The starting design is an 87-residue minibinder that lays its first strand along a strand of its target, a helix-turn-helix transcriptional regulator from Atopobiaceae (possibly just one domain of it). All structures and outcomes here, including every statement about binding, come from computation rather than experiment.

Target sequence: MLHAMQIIPDVARTHVCTQVEVDMRSMLKVRLFEADMSQKELAERVGVSKDTVWRWTTDEGVGSMTLRRAVEVSEVLGCDVDGQFGLFRR

Starting design: DNKMKPQVTIEFDKKEMLKLFSEEDLKEVLELAVKLAKEHGAQFLEAAQAGGSLSFPFTLKGKNYIITFDLRLEDGIVYADMTVEEQ

A model of the two together, with the target as the first chain:
């Protein structure tokens, strides 16, 4: 069981995978304001519903954003994924 | 709940690691690496965005080491290039 999780004993490069949890609050409304972009426009650009974007603007809902989506959103808005100018704060 | 759950992939050169550790001890080092990522998830994510690194000291069987993660963010996954140096 654990052996399957550690797989691929390649003598050169190998890896292990894990998932981490990061508590955060949403900064998306701030980044939308700075970009002069509506929630509707962001939804259209990333291919999600307006309700999904609205959810991402709330602290209770921001955890539903995958990191892949966070990368897409940050690229659209011209901001960082995390950090001082990112989509999240703690 | 307001938790994001990024995937972290910890990469390493097994041949280089076996110069320092037995197979058994390498398993302990890998478990430590996973534990550090889980304990410092926010720092891993922040450093990955910046292309930075994080280092942590540890002791194993009376010897002192530094584990270093060189972090990057690619395709929505945090990659950590792990190296270990004996002190």
């Amino acid at each position: 069981m654990l052996h399957a999780m550690q797989i691929i004993p390649d003598v050169a490069r190998t890896h292990v995978c894990t998932q981490v949890e990061v508590d955060m609050r949403s900064m998306l409304k701030v980044r939308l304001f700075e970009a002069d972009m509506s929630q509707k426009e962001l939804a259209e650009r990333v291919g999600v519903s307006k309700d999904t974007v609205w959810r991402w603007t709330t602290d209770e809902g921001v955890g539903s954003m995958t990191l892949r989506r966070a990368v897409e959103v940050s690229e659209v808005l011209g901001c960082d994924v995390d950090g001082q100018f990112g989509l999240f704060r703690r | 709940d307001n938790k994001m759950k990024p995937q972290v992939t910890i990469e390493f050169d097994k041949k280089e690691m076996l110069k320092l550790f037995s197979e058994e001890d390498l398993k302990e080092v890998l478990e430590l690496a996973v534990k550090l990522a889980k304990e410092h998830g926010a720092q891993f994510l922040e450093a990955a965005q910046a292309g930075g690194s994080l280092s942590f000291p540890f002791t194993l069987k009376g010897k002192n080491y530094i584990i270093t993660f060189d972090l990057r963010l690619e395709d929505g996954i945090v990659y950590a290039d792990m190296t270990v140096e004996e002190q």

The two strands run antiparallel, with binder Met4, Pro6, Val8, Ile10 and Phe12 forming backbone hydrogen bonds to target Val22, Val20, Thr18, Val16 and Thr14, respectively. The binder's second helix lies alongside, reaching target Thr18, Leu67, Asp80 to Asp82, and Arg90. Salt bridges join binder Lys3, Glu46 and Asp81 to target Glu21, Arg90 and Arg13. Each trial makes one or more swaps in the best design so far and is compared with it.

Trial 1 swaps V8H, and predicted binding is far weaker. Binder Val8 pairs with the backbone of target Thr18 and rests against Val20, while the histidine variant has no reliable placement. A larger, polar ring probably fits poorly where a compact hydrophobic side chain sits between the proteins.

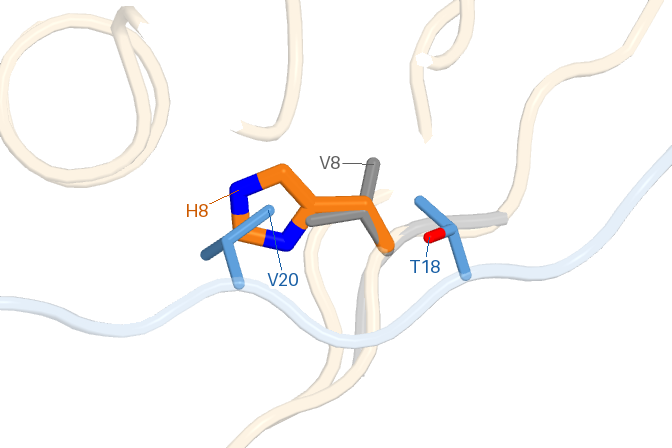
V8H, overlaid on the earlier design's pose, near target Thr18 and Val20, with the old side chain gray, the new one orange and target residues blue. In every panel, a dashed line is a polar contact in that particular model; the description keeps to bonds found in a majority of the models.

Trial 2, N2R, leaves predicted affinity about the same. Binder Asn2 hydrogen-bonds to the backbone of target Met24, whereas arginine only brushes Val22, Met24, Asp59, Glu60 and Gly63. Those hydrogen bonds appear dispensable, and the starting design stays.

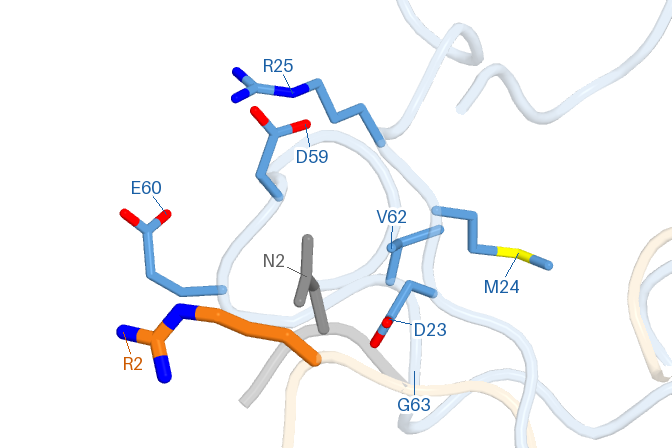
N2R with target Met24, Asp59, Glu60, Gly63 and their neighbors.

With V34E, trial 3 scores below the best design so far. Binder Val34, in the second helix, leans on target Thr18. With glutamate the complex is no longer modelled with confidence, plausibly because a charge is costly to bury against the target strand.

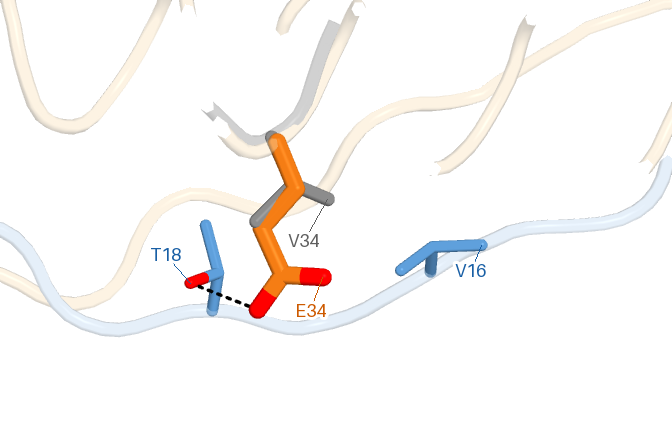
V34E beside target Val16 and Thr18.

In trial 4, A42I makes predicted affinity much lower. Binder Ala42 sits against target Arg90, and the isoleucine variant finds no dependable binding position. There may be too little room for a branched side chain.

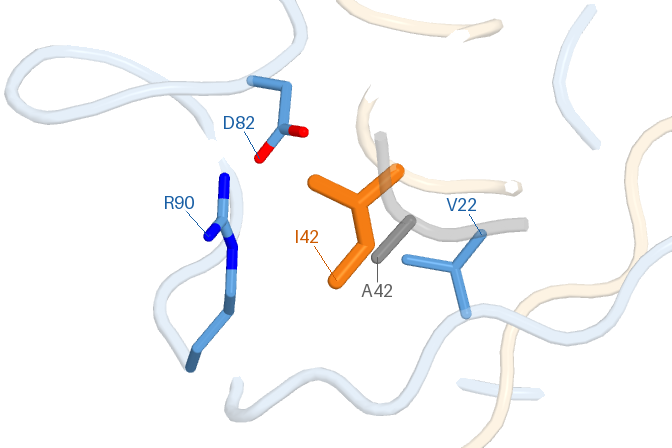
A42I among target Val22, Asp82 and Arg90.

Trial 5 combines K5R and Q49K, and predicted binding is weaker. Binder Lys5 lies across target Gln19 and Glu21, while binder Gln49 touches Asp80 and hydrogen-bonds to the backbone of Val81. The variant's placement is uncertain, and neither swap can be blamed separately.

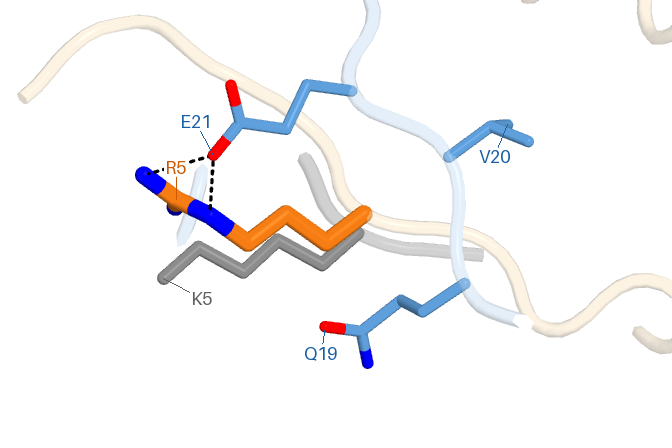
K5R with target Gln19, Val20 and Glu21.

Trial 6 pairs P6Y with Q49M and scores about level with the best design so far. Like proline, binder Tyr6 pairs with target Val20 and contacts Val22 and Leu67. Binder Met49 touches target Val81 and Asp82 but lacks glutamine's hydrogen bond. Both swaps could be neutral, or they could offset each other, and neither is kept.

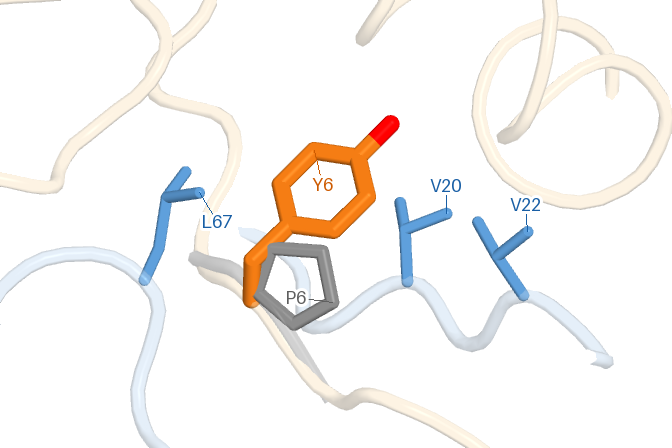
P6Y against target Val20, Val22 and Leu67.

A37K, in trial 7, gives much weaker predicted binding. Binder Ala37 only grazes target Thr18 and Val20, yet lysine leaves the model without a convincing complex. The alanine probably occupies a tight space that cannot take a long, charged side chain.

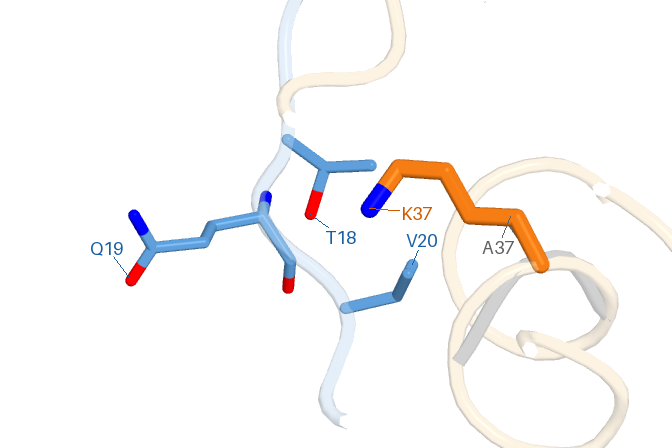
A37K, overlaid on the earlier design's pose, near target Thr18, Gln19 and Val20.

For Q49N, in trial 8, predicted affinity is far higher. Glutamine bonds to the backbone of target Val81, whereas asparagine, one methylene shorter, bonds to the backbone of Asp82 and nestles against that residue. The shorter amide seems better matched to this loop. Elsewhere, the backbone of binder Ala42 gains a hydrogen bond to target Arg90, and binder Asn2 shifts from target Met24 toward Glu60. Q49N is carried forward.

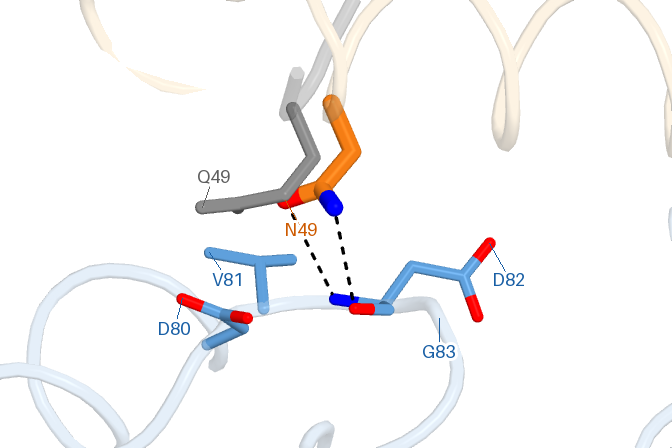
Q49N at the target loop from Asp80 to Gly83.

Trial 9 makes the swap V34L, and predicted binding is weaker. Leucine keeps valine's contact with target Thr18 and adds Val16, but binder Lys5 loses touch with target Gln19. Since glutamate also fares worse here, the position may need valine's small size as well as its hydrophobicity.

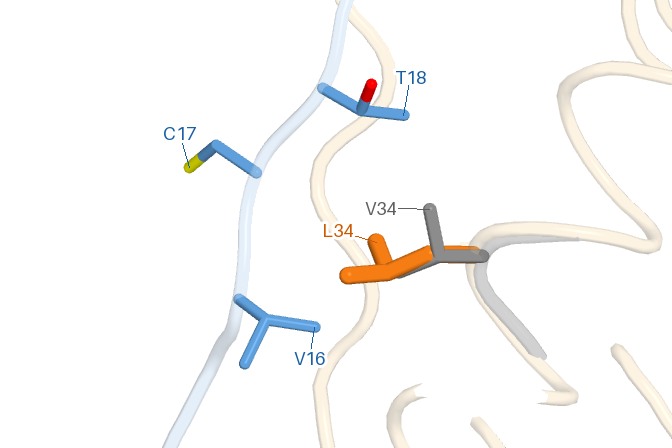
V34L beside target Val16, Cys17 and Thr18.

In trial 10, D1S and N2L together score above the best design so far. Binder Asp1 has no lasting target contact, but serine settles against target Glu60. Binder Leu2 gives up asparagine's hydrogen bond to the Glu60 backbone and lies on target Gly63 and Ser64. Removing a negative charge near Glu60 could help, as could covering the start of that helix, but the effects cannot be separated. Both swaps are kept.

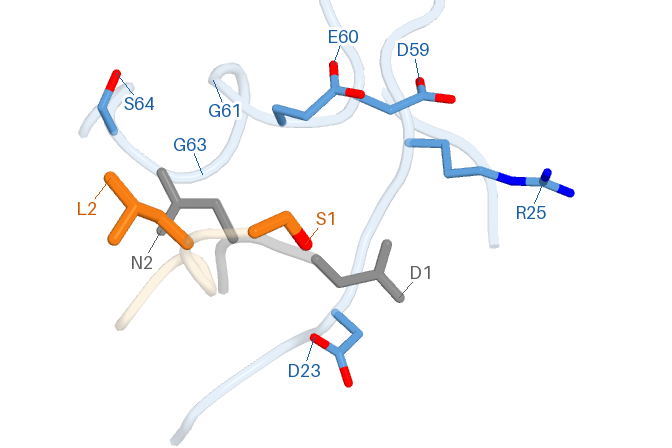
D1S and N2L with target Glu60, Gly63, Ser64 and nearby residues.

Predicted affinity is lower with I10F in trial 11. Phenylalanine preserves isoleucine's backbone pairing and side-chain contact with target Val16, and also reaches Thr18. Binder Glu11 gains a hydrogen bond to target His15, while binder Phe12 moves from His15 to Val16. These contacts do not explain the drop, though the ring may crowd its neighbors.

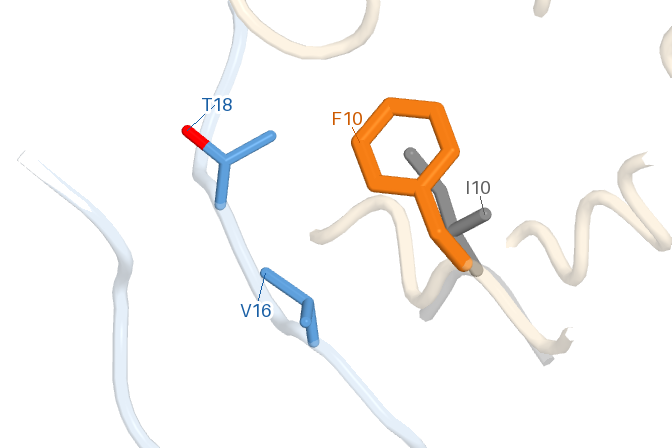
I10F with target Val16 and Thr18.

Trial 12 brings K3R and N49K, and scores far below the best design so far. Binder Lys3 forms salt bridges with target Glu21 and Asp23, and binder Asn49 bonds to the backbone of target Val81 and Asp82. The variant cannot be placed reliably. Lysine at position 49 also features in trial 5, which makes it a suspect, but it is never tested alone.

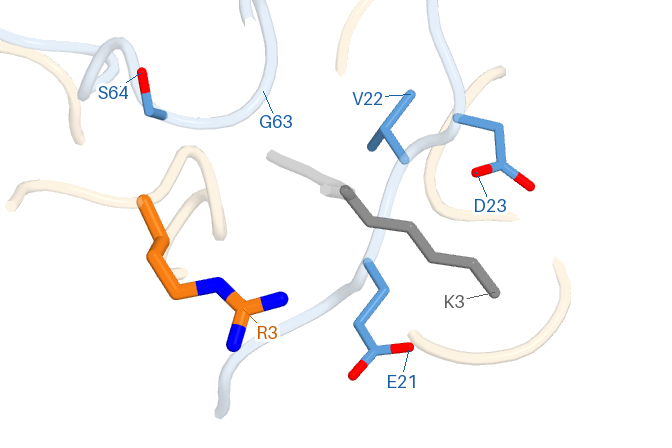
K3R, overlaid on the earlier design's pose, near target Glu21, Val22 and Asp23.

With K38L in trial 13, predicted binding is much weaker. Binder Lys38 only skims target Thr18, Gln19 and Val20, while leucine makes firmer contact with Val20. That looks like a favorable hydrophobic pairing, so the contacts leave the loss unexplained.

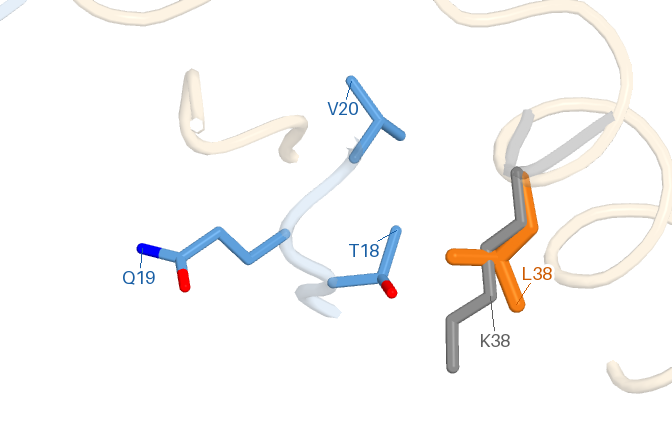
K38L next to target Thr18, Gln19 and Val20.

Trial 14, L2Y, leaves predicted affinity essentially unchanged. Tyrosine covers target Gly63 and Ser64 as leucine does, and its backbone bonds to that of Glu60. Binder Met4 gains a backbone bond to target Gly63, while binder Lys3 loses contact with Val22. The added bonds bring no net gain, so Leu2 stays.

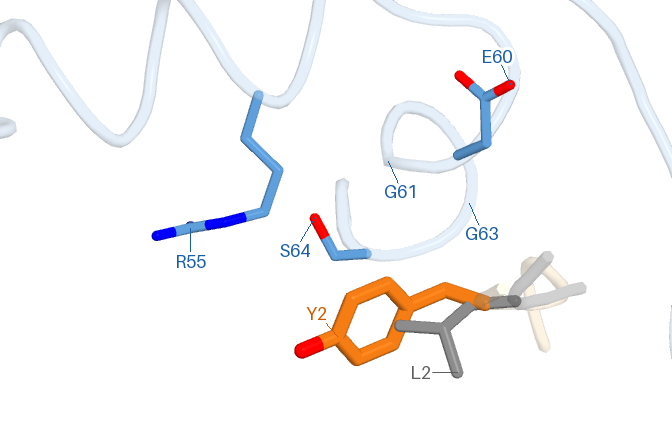
L2Y with target Glu60, Gly63, Ser64 and surrounding residues.

In trial 15, P6M gives stronger predicted binding. By now binder Pro6 touches target Val20 and Val22 but no longer Leu67. Methionine keeps the backbone pairing with Val20 and reaches all of these side chains, probably filling the hydrophobic patch better. Unlike proline, it also has a backbone NH available for strand pairing. Binder Glu46 gains a backbone hydrogen bond to target Asp82, although binder Lys3 loses its salt bridge to Glu21. P6M is carried forward.

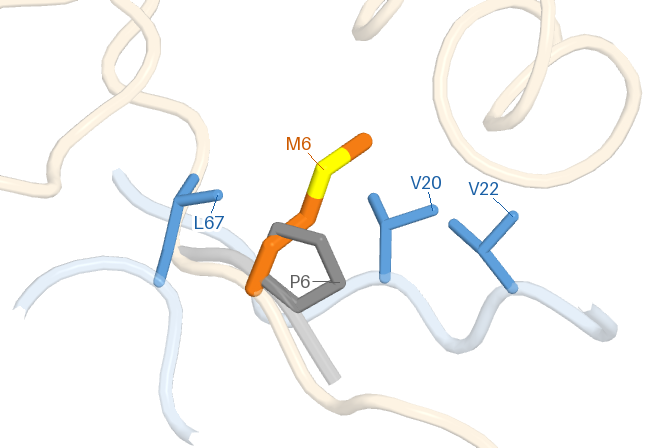
P6M against target Val20, Val22 and Leu67.

L2M, in trial 16, scores about the same as the best design so far. Methionine lies on target Gly63 and Ser64 just as leucine does. Together with the tyrosine result, this suggests a spot that is indifferent to side-chain shape, and leucine is retained.

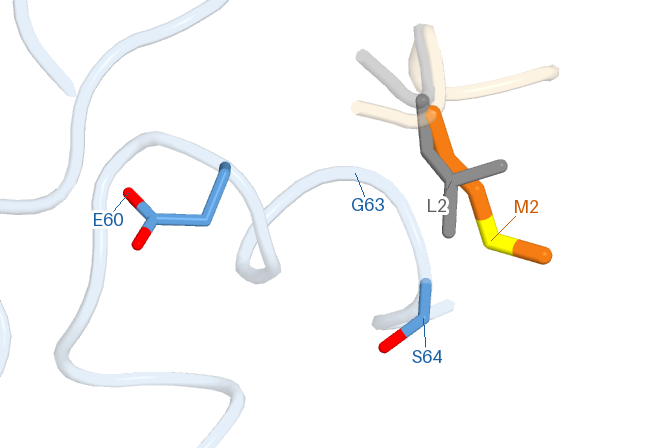
L2M with target Glu60, Gly63 and Ser64.

Trial 17 swaps M6K, and predicted affinity is far lower. Binder Met6 sits among target Val20, Val22 and Leu67, whereas the lysine variant has no trustworthy placement. The side chains are similar in length, so the likely cost is putting a charge into a hydrophobic patch.

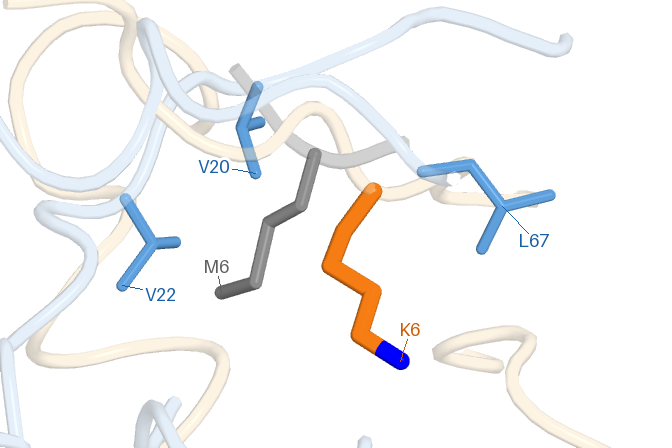
M6K near target Val20, Val22 and Leu67.

The best design overall comes from trial 15 and carries D1S, N2L, P6M and Q49N. Its interface is modelled with confidence, and its predicted binding is far stronger than the starting design's.

Final design: SLKMKMQVTIEFDKKEMLKLFSEEDLKEVLELAVKLAKEHGAQFLEAANAGGSLSFPFTLKGKNYIITFDLRLEDGIVYADMTVEEQ

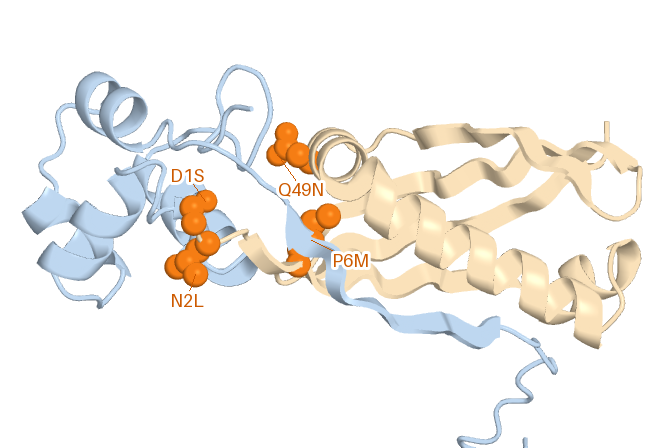
The whole final complex, with the target pale blue, the binder pale orange and the side chains that differ from the start as orange spheres.

Against this target, the predictions favor a binder strand that pairs with the target backbone from Thr14 to Val22, using binder positions 4, 6, 8, 10 and 12. Position 6 does best with a flexible hydrophobic side chain, methionine, reaching target Val20, Val22 and Leu67. Valine at 8 and isoleucine at 10 are preferred to the rings tried there.

On the binder's second helix, the predictions favor small side chains facing the target: valine at 34 and alanine at 37 and 42. Position 49 is best served by asparagine, a short amide that bonds to the backbone of target Val81 and Asp82. At the binder's N-terminus, Ser1 and Leu2 help as a pair, and tyrosine or methionine serves about as well at position 2.

The predictions disfavor charges at binder positions 6, 34 and 37, extra bulk at 8, 10, 34 and 42, leucine in place of Lys38, and possibly lysine at 49. A new contact is not enough in itself, since leucine at 34 or 38 and phenylalanine at 10 each add contact with the target yet lower predicted affinity.